The target was a DUF2441 domain-containing protein from an unclassified Pseudomonas.

Target sequence: MTKYFHIAPNMLGEGTVVLPGNFGRNLKAYSVGPRGPEGHFLNLARELIFESVRNQYHPEKVSRFEACFLFESYEDVRRFGHYIYTSGVIYEASIVNQDAKIHRGDFSMFQDHTLQQQISFIELHEGQAKDYWANPPQVRIGANGAWGVAAEILTDSPIRLERQIGFVNDPVL

Starting minibinder sequence: NDRDEFRKEIIVWIRRLFDEMLSGADDGDDDDDDDLYKKLDEIFEKYENDNDDEDDFVDDFIDLMQELLKRYFKKREKKKK

In silico complex, binder last:
């Protein structure tokens, strides 16, 4: 049984089965986050671009709107988990369906549009989406200091939370 | 009141978002986006007139975004050499 890692917003309990699509449902629900309504609609617009690119060029791949999200390692959770839930609960998890679709995606492709780039919001995120769907995660090194491999796992299967192993905000060693 | 101010801010930010999404995509041929902005105005008018339809607004926004993207990809297909 391949072991993955999942970040939950609260303690769900060991043995819980998480159905796919929670991220998509949260995007479609109106909410005022720390960045206000602009942040919500910017995120939604970007995700719709990613889904449109998937539909156009990679329709066989797992939709982010209909997926469960996992990490491949505890180290990845510690590096990137705060982007999911700042006070999240870390679970060791398994994919329930043996024949489930899996997409290993480059999480770093979700960079915000800036006015410096001289291309439209659609053109920027279309390019990032094409890379996200077509290519494996890559080492990223740039002027903003982002580097390393930022891999996430998407699956169209339910996942089972096998064991609670910690919290996103646990102290760093 | 705070809710009315919040609604006005949403409209301003979403129009800005559409401007940003379309700003570099204009290729200048038969590309007429007036219809999309008209639909956006219709959605905003509905939202302003119906205080309890915030979830419907998100659904309408998603539908409009999907139409925008459909037209964008069709334009890209026609211009591809």

All structures and binding outcomes were predictions from modelled interfaces, not measurements.

The first mutant carried V58M in the binder's third helix, where valine had rested against the target's Lys28, Tyr30 and Phe41. In the model, the mutation appeared to improve binding, and the mutant became the incumbent. Methionine kept the same partners, and its longer, flexible side chain probably fitted among them more fully.

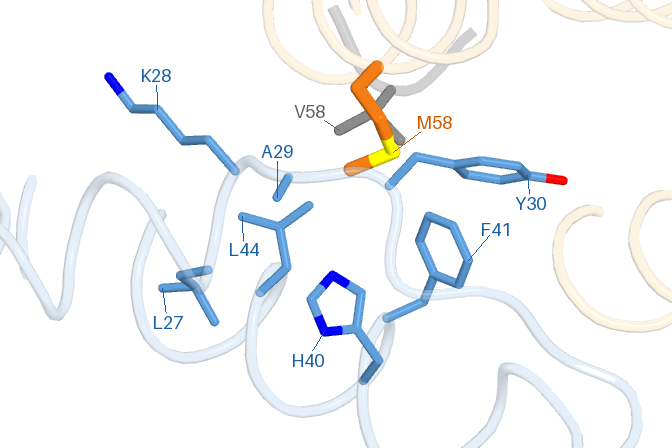
V58M, with the old side chain in gray, the new one in orange and target residues, including Lys28, Tyr30 and Phe41, in blue. Only one of the repeated predictions is pictured each time, with dashes for its possible hydrogen bonds; a bond that most other predictions lack is treated as absent in the text.

L17F replaced a leucine in the first helix that touched the target's Phe41 and Ala45. The mutant was predicted to bind far more loosely than the incumbent and was discarded. Phenylalanine kept Ala45 and reached the target's Phe121 but lost Phe41, suggesting that a rigid ring could not settle where leucine had.

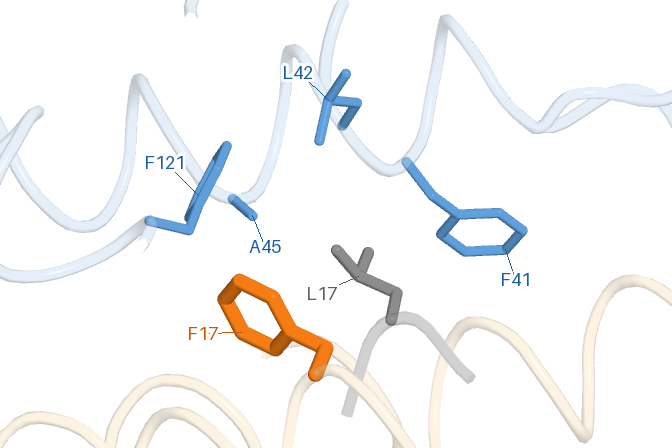
L17F with target residues Phe41, Leu42, Ala45 and Phe121.

L17F/Q66I paired that substitution with replacement of a third-helix glutamine that only grazed the target's Leu48. The predicted effect was to weaken binding greatly, and neither mutation was kept. No reliable complex emerged from which to read contacts, but L17F alone could have accounted for the loss.

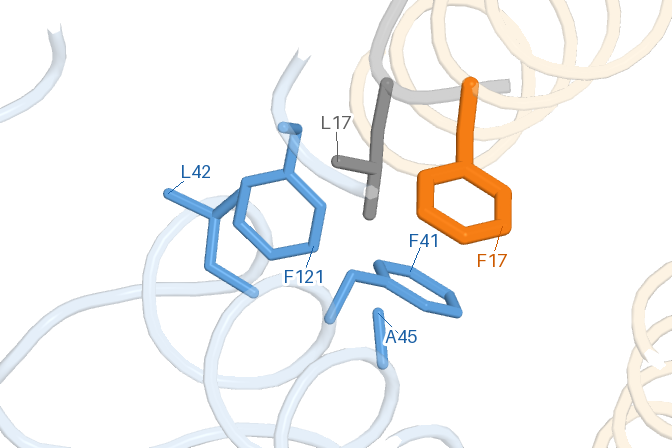
L17F with target residues Phe41, Leu42, Ala45 and Phe121.

W13Y/E54A altered a first-helix tryptophan lying against the target's Glu38 and Phe41, and a third-helix glutamate lying against its Tyr30. This mutant was expected to bind less tightly than the incumbent, which stood. Tyrosine touched the target's Pro37 and Glu38 but not Phe41, while alanine hardly reached Tyr30. Either smaller side chain may have left an aromatic surface less well covered.

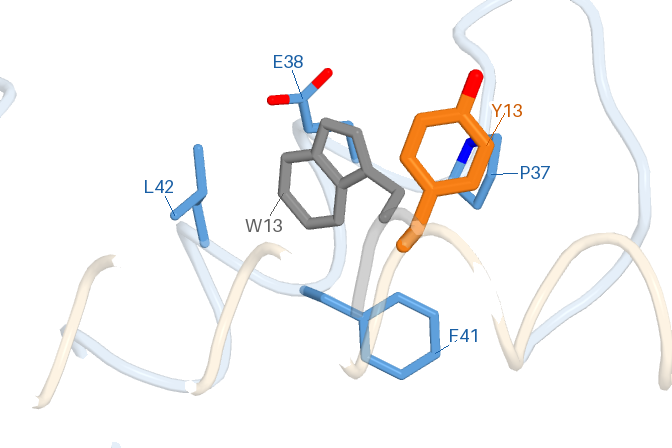
W13Y with target residues Pro37, Glu38, Phe41 and Leu42.

L69F/E77A changed the third helix at a leucine nestled among the target's Leu48, Ile49 and Ile122, and at a glutamate that brushed its Gln56 and Tyr57. In the model, the pair appeared to leave the binder far worse at binding, and it was dropped. The binder could not be placed with confidence. A ring may have suited this aliphatic patch poorly, although the two mutations were not separated.

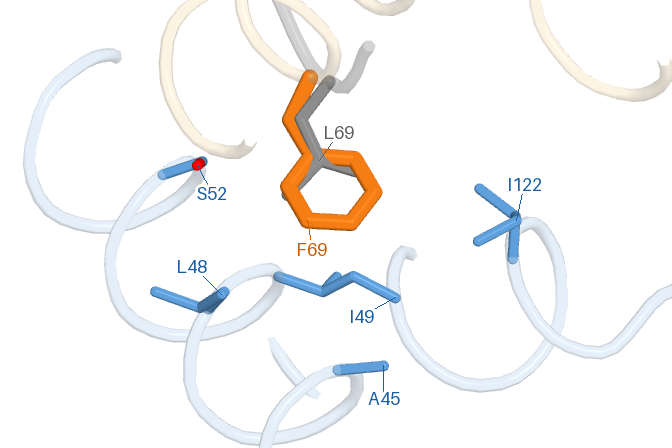
L69F with target residues including Leu48, Ile49 and Ile122.

Y72H replaced a third-helix tyrosine that touched the target's Ile122 and Glu126 and hydrogen-bonded to the latter. Predicted binding was far looser, so the incumbent remained. The model again gave no dependable arrangement. Histidine, shorter and more polar, probably could not both cover the isoleucine and reach the carboxylate.

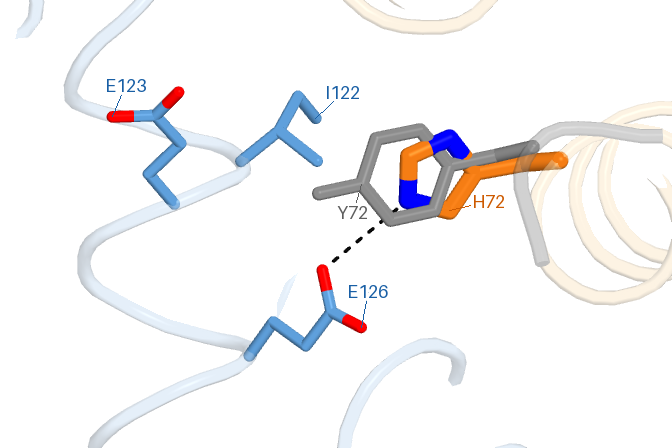
Y72H with target residues Ile122, Glu123 and Glu126.

N1S/I10H changed the binder's first residue, which had no lasting contact, and a first-helix isoleucine that touched the target's Val32 and Pro37. The computed effect was to strengthen binding, and this mutant became the incumbent. Histidine retained both partners and also lay against the target's Tyr30, forming a hydrogen bond with it, whereas serine stayed clear of the target. A ring offering both flat surface and polar nitrogens was the likelier source of the gain, though it was not tested alone.

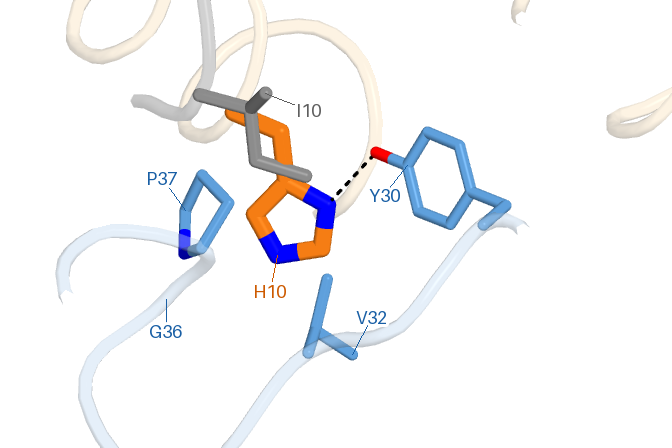
I10H with target residues Tyr30, Val32, Gly36 and Pro37.

A25M lengthened a first-helix residue that just skimmed the target's Ile122. The mutant was expected to bind about as well as the incumbent and was not adopted. Methionine found no steady partner, suggesting that this position lay outside the useful interface. Elsewhere, binder Phe6 met the target's Tyr30 and binder His10 left its Val32.

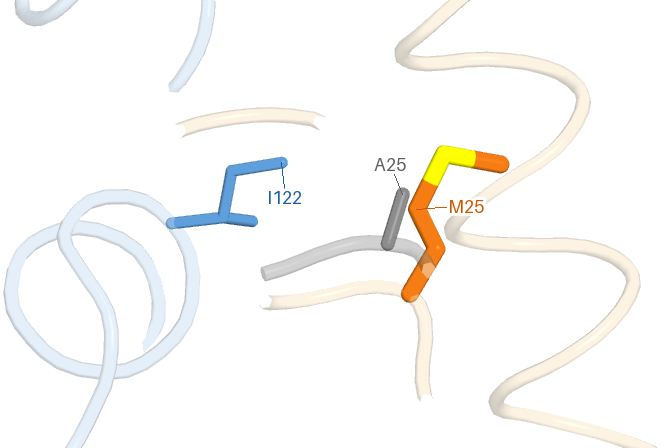
A25M with target residue Ile122.

L69Y replaced the leucine that lay against the target's Leu48, Ile49, Ser52 and Ile122. In the model, it appeared to impair binding, and leucine was retained. Tyrosine hydrogen-bonded to the backbone of the target's Ala45 and kept the aliphatic partners, but lost Ser52, and binder Trp13 lost a hydrogen bond to the target's Glu38. As with phenylalanine, an aromatic ring seemed a poorer fit here than leucine.

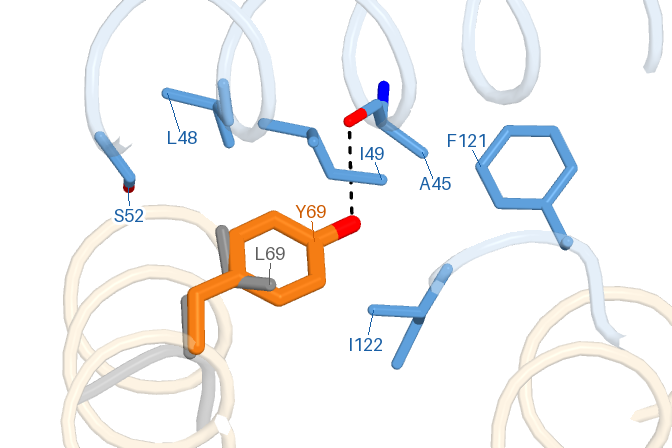
L69Y with target residues including Ala45, Leu48, Ile49, Ser52 and Ile122.

L17A/M21R/M65L altered the binder's hydrophobic face. Leu17 had touched the target's Phe41, Leu42 and Ala45; Met21 its Ala45, Phe121 and Ile122; and Met65 its Ala45 and Leu48. The mutant was predicted to be a looser binder and was set aside. On the target, alanine reached only Phe41, arginine only Leu42 and leucine only Leu48. Although binder Phe18 and Leu22 now met the target's Phe41, the reduced cover of Ala45 and the introduction of charge into a nonpolar region were plausible costs. No single mutation could be blamed.

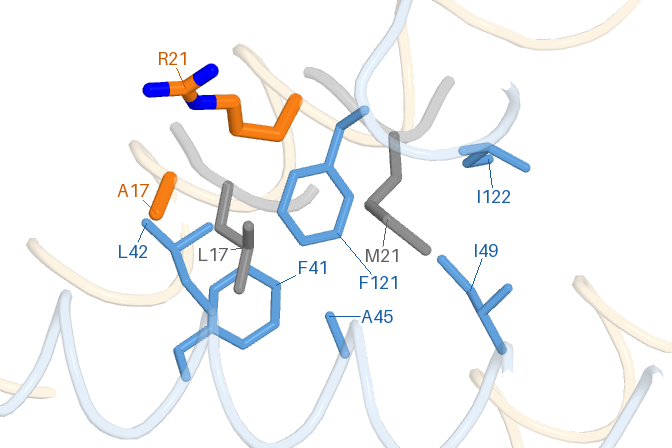
M21R and L17A with target residues including Phe41, Leu42, Ala45, Phe121 and Ile122.

E54F replaced the glutamate lying against the target's Tyr30. Its predicted effect was to weaken binding, and it was not kept. Phenylalanine made no persistent contact, binder Tyr47 lost the target's Tyr30, and binder His10 and Trp13 also lost interactions. The ring may have disturbed the packing around that tyrosine.

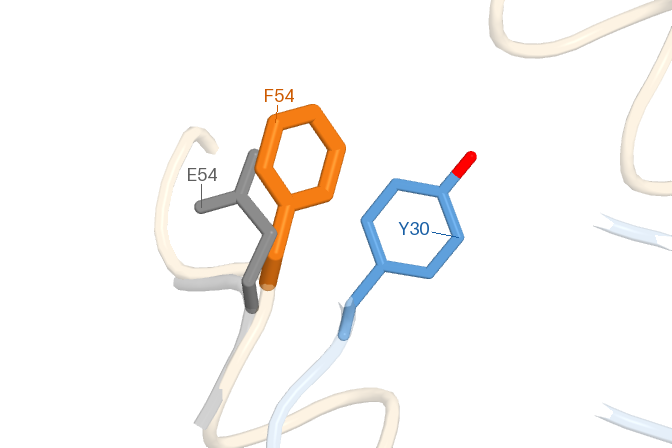
E54F with target residue Tyr30.

M21I/A25S/E54F replaced the methionine spanning the target's Ala45, Phe121 and Ile122, the alanine at the edge of its Ile122, and the glutamate beside its Tyr30. The mutant was expected to bind far less tightly, leaving the incumbent in place. Isoleucine kept only Ile122, and serine had no stable partner. Phenylalanine did reach the target's Tyr30 this time, but binder Tyr47 and Phe57 lost it. Isoleucine's shorter reach may have compounded the cost of E54F.

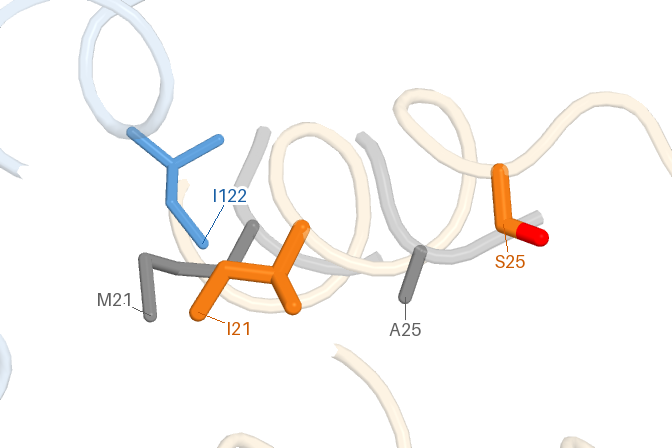
M21I and A25S with target residue Ile122, the old binder laid onto the new pose.

F6Y/Q66V/R76K changed a first-helix phenylalanine that grazed the target's Val32, the glutamine that grazed its Leu48, and a third-helix arginine salt-bridged to its Glu126 near the like-charged Lys130. In the model, the combination appeared to improve binding, and it became the incumbent. Tyrosine settled against the target's Gly33 and Pro34, valine remained peripheral, and lysine kept the salt bridge while also lying against Glu126, still near Lys130. Binder Arg3 reached the target's Val32, and binder His10 hydrogen-bonded to the backbone of its Gly33 and Arg35. A closer grip on this loop may have outweighed the loss of the bond from binder Trp13 to target Glu38 and the contact of binder Met58 with target Ala29, but the credit could not be divided among the mutations.

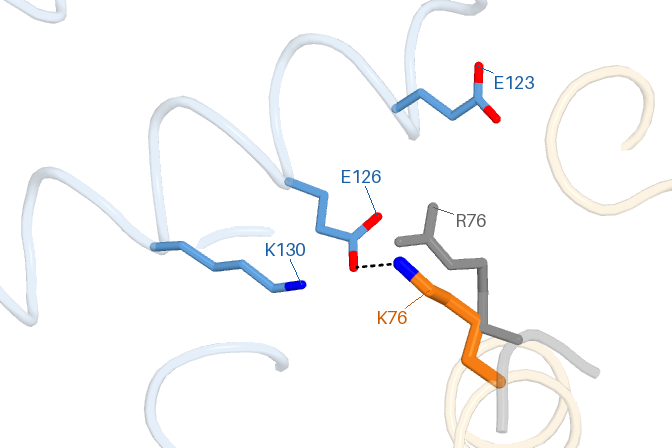
R76K with target residues Glu123, Glu126 and Lys130.

E9T replaced a first-helix glutamate that had no lasting contact with the target. Predicted binding was far looser than the incumbent's, and the mutation was rejected. Threonine had no partner either, so direct contacts did not explain the result. However, binder Arg3 and Tyr6 lost their hold on the target's Val32, Gly33 and Pro34. Threonine, which is branched near the backbone and favors helices less, may have unsettled the segment carrying them.

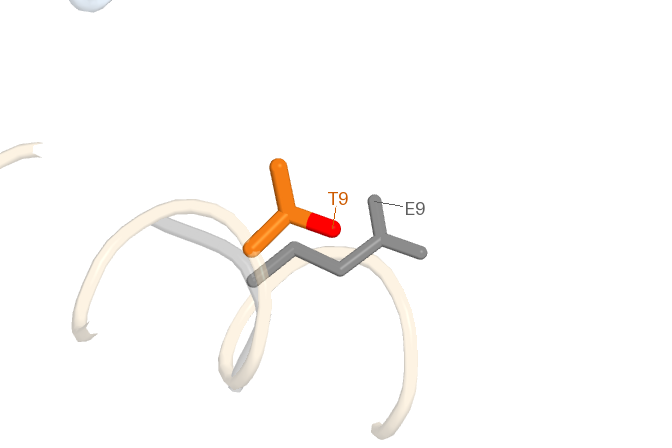
E9T, with no target residue close enough to be drawn.

E9T/D60E/K70T added two third-helix substitutions to that mutation, and none of the original residues touched the target steadily. The computed effect was to weaken binding greatly, and the incumbent stood. The binder shifted, with its Thr9 brushing the target's Tyr30 and its Glu60 making no contact. Binder Thr70 hydrogen-bonded to the target's Asn55 and touched its Gln56, and binder Asp59 formed a salt bridge with the target's Lys28. These gains apparently did not compensate for the same lost loop contacts.

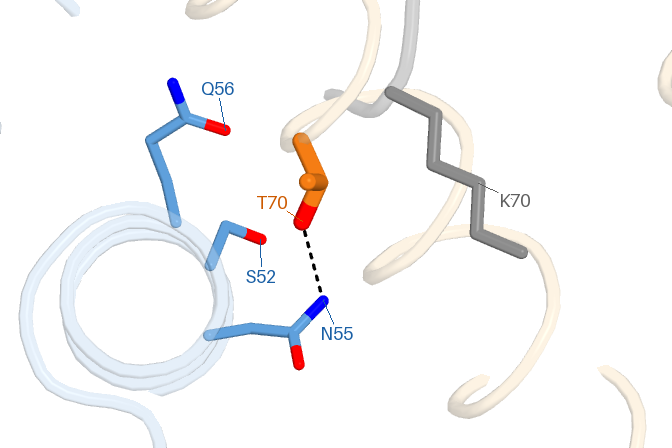
K70T with target residues Ser52, Asn55 and Gln56.

E9T/R16I/L17F changed the first helix at a glutamate and an arginine without steady partners, and at the leucine touching the target's Phe41. This mutant was expected to bind far less tightly and was discarded. Threonine and isoleucine stayed clear of the target, while phenylalanine exchanged Phe41 for the target's Leu42, Ala45 and Phe121. Binder Arg3 and Tyr6 again lost their loop contacts, though Tyr6 met the target's Val32. Since E9T and L17F had each been costly alone, little could be inferred about R16I.

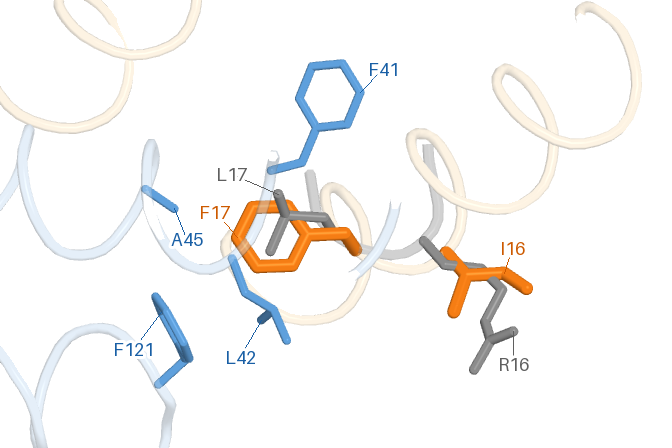
L17F and R16I with target residues Phe41, Leu42, Ala45 and Phe121.

W13H/I62V/K79A shortened the tryptophan covering the target's Pro37, Glu38, Phe41 and Leu42, a third-helix isoleucine against its Lys28, Leu44 and Leu48, and a lysine with no steady partner. In the model, the mutant appeared worse at binding, and it was not carried forward. Histidine kept Pro37 and Glu38 and hydrogen-bonded to the latter, but lost Phe41 and Leu42. Valine kept the isoleucine's partners, and alanine had none. As with W13Y, the smaller ring's failure to reach Phe41 was a plausible but unisolated cause.

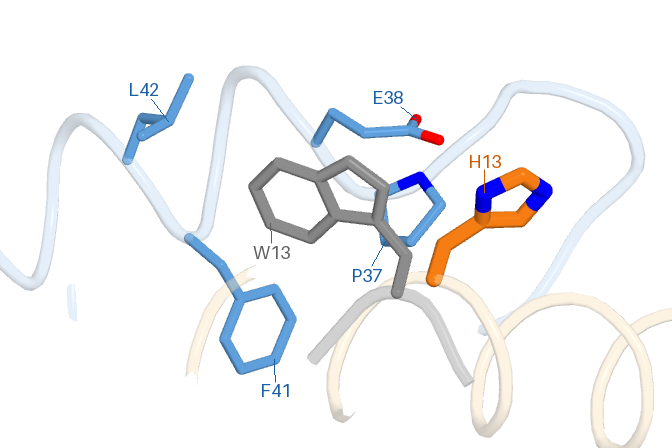
W13H with target residues Pro37, Glu38, Phe41 and Leu42.

The best design overall carried N1S/F6Y/I10H/V58M/Q66V/R76K. It had a confidently modelled interface and was predicted to bind far better than the starting design.

Final sequence: SDRDEYRKEHIVWIRRLFDEMLSGADDGDDDDDDDLYKKLDEIFEKYENDNDDEDDFMDDFIDLMVELLKRYFKKKEKKKK

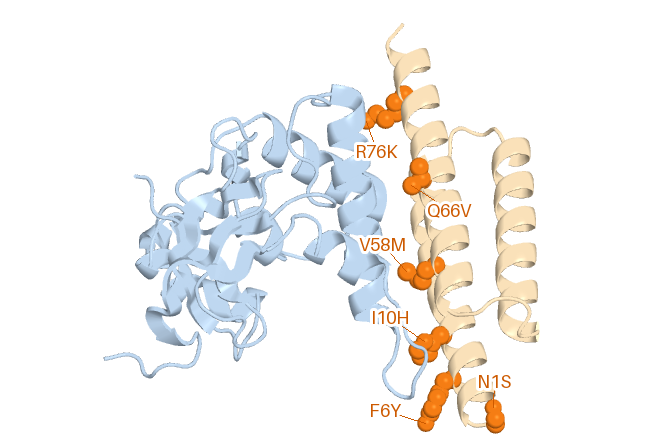
The final complex, with the target in pale blue, the binder in pale orange and the side chains that differ from the start as orange spheres.

The predictions favored a binder that covered the target's nonpolar surface from Phe41 to Ile122 with well-fitted side chains. Around the target's Phe41, this meant a broad ring at binder position 13, leucine at 17 and flexible methionine at 58, supported by binder Ile14, Phe57 and Phe61. Binder Met21, Ile62, Met65 and Leu69 supplied nonpolar cover around the target's Leu48, Ile49 and Ile122, with binder Phe73 against its Ser52 and Val53. At one end, the target's loop from Tyr30 to Gly36 was best met by rings able to form hydrogen bonds, binder His10 and Tyr6, with binder Glu54 beside the target's Tyr30. At the other, the target's Glu126 was best served by tyrosine at binder position 72 and a positive charge at 76.

The predictions disfavored aromatic rings at binder positions 17, 54 and 69, histidine at 72, and threonine at 9, even though that position lay away from the target. Less certainly, because other mutations accompanied them, they also disfavored smaller rings at 13 and charged or shorter side chains at 21. A new hydrogen bond was generally not enough to improve predicted binding when established packing was lost.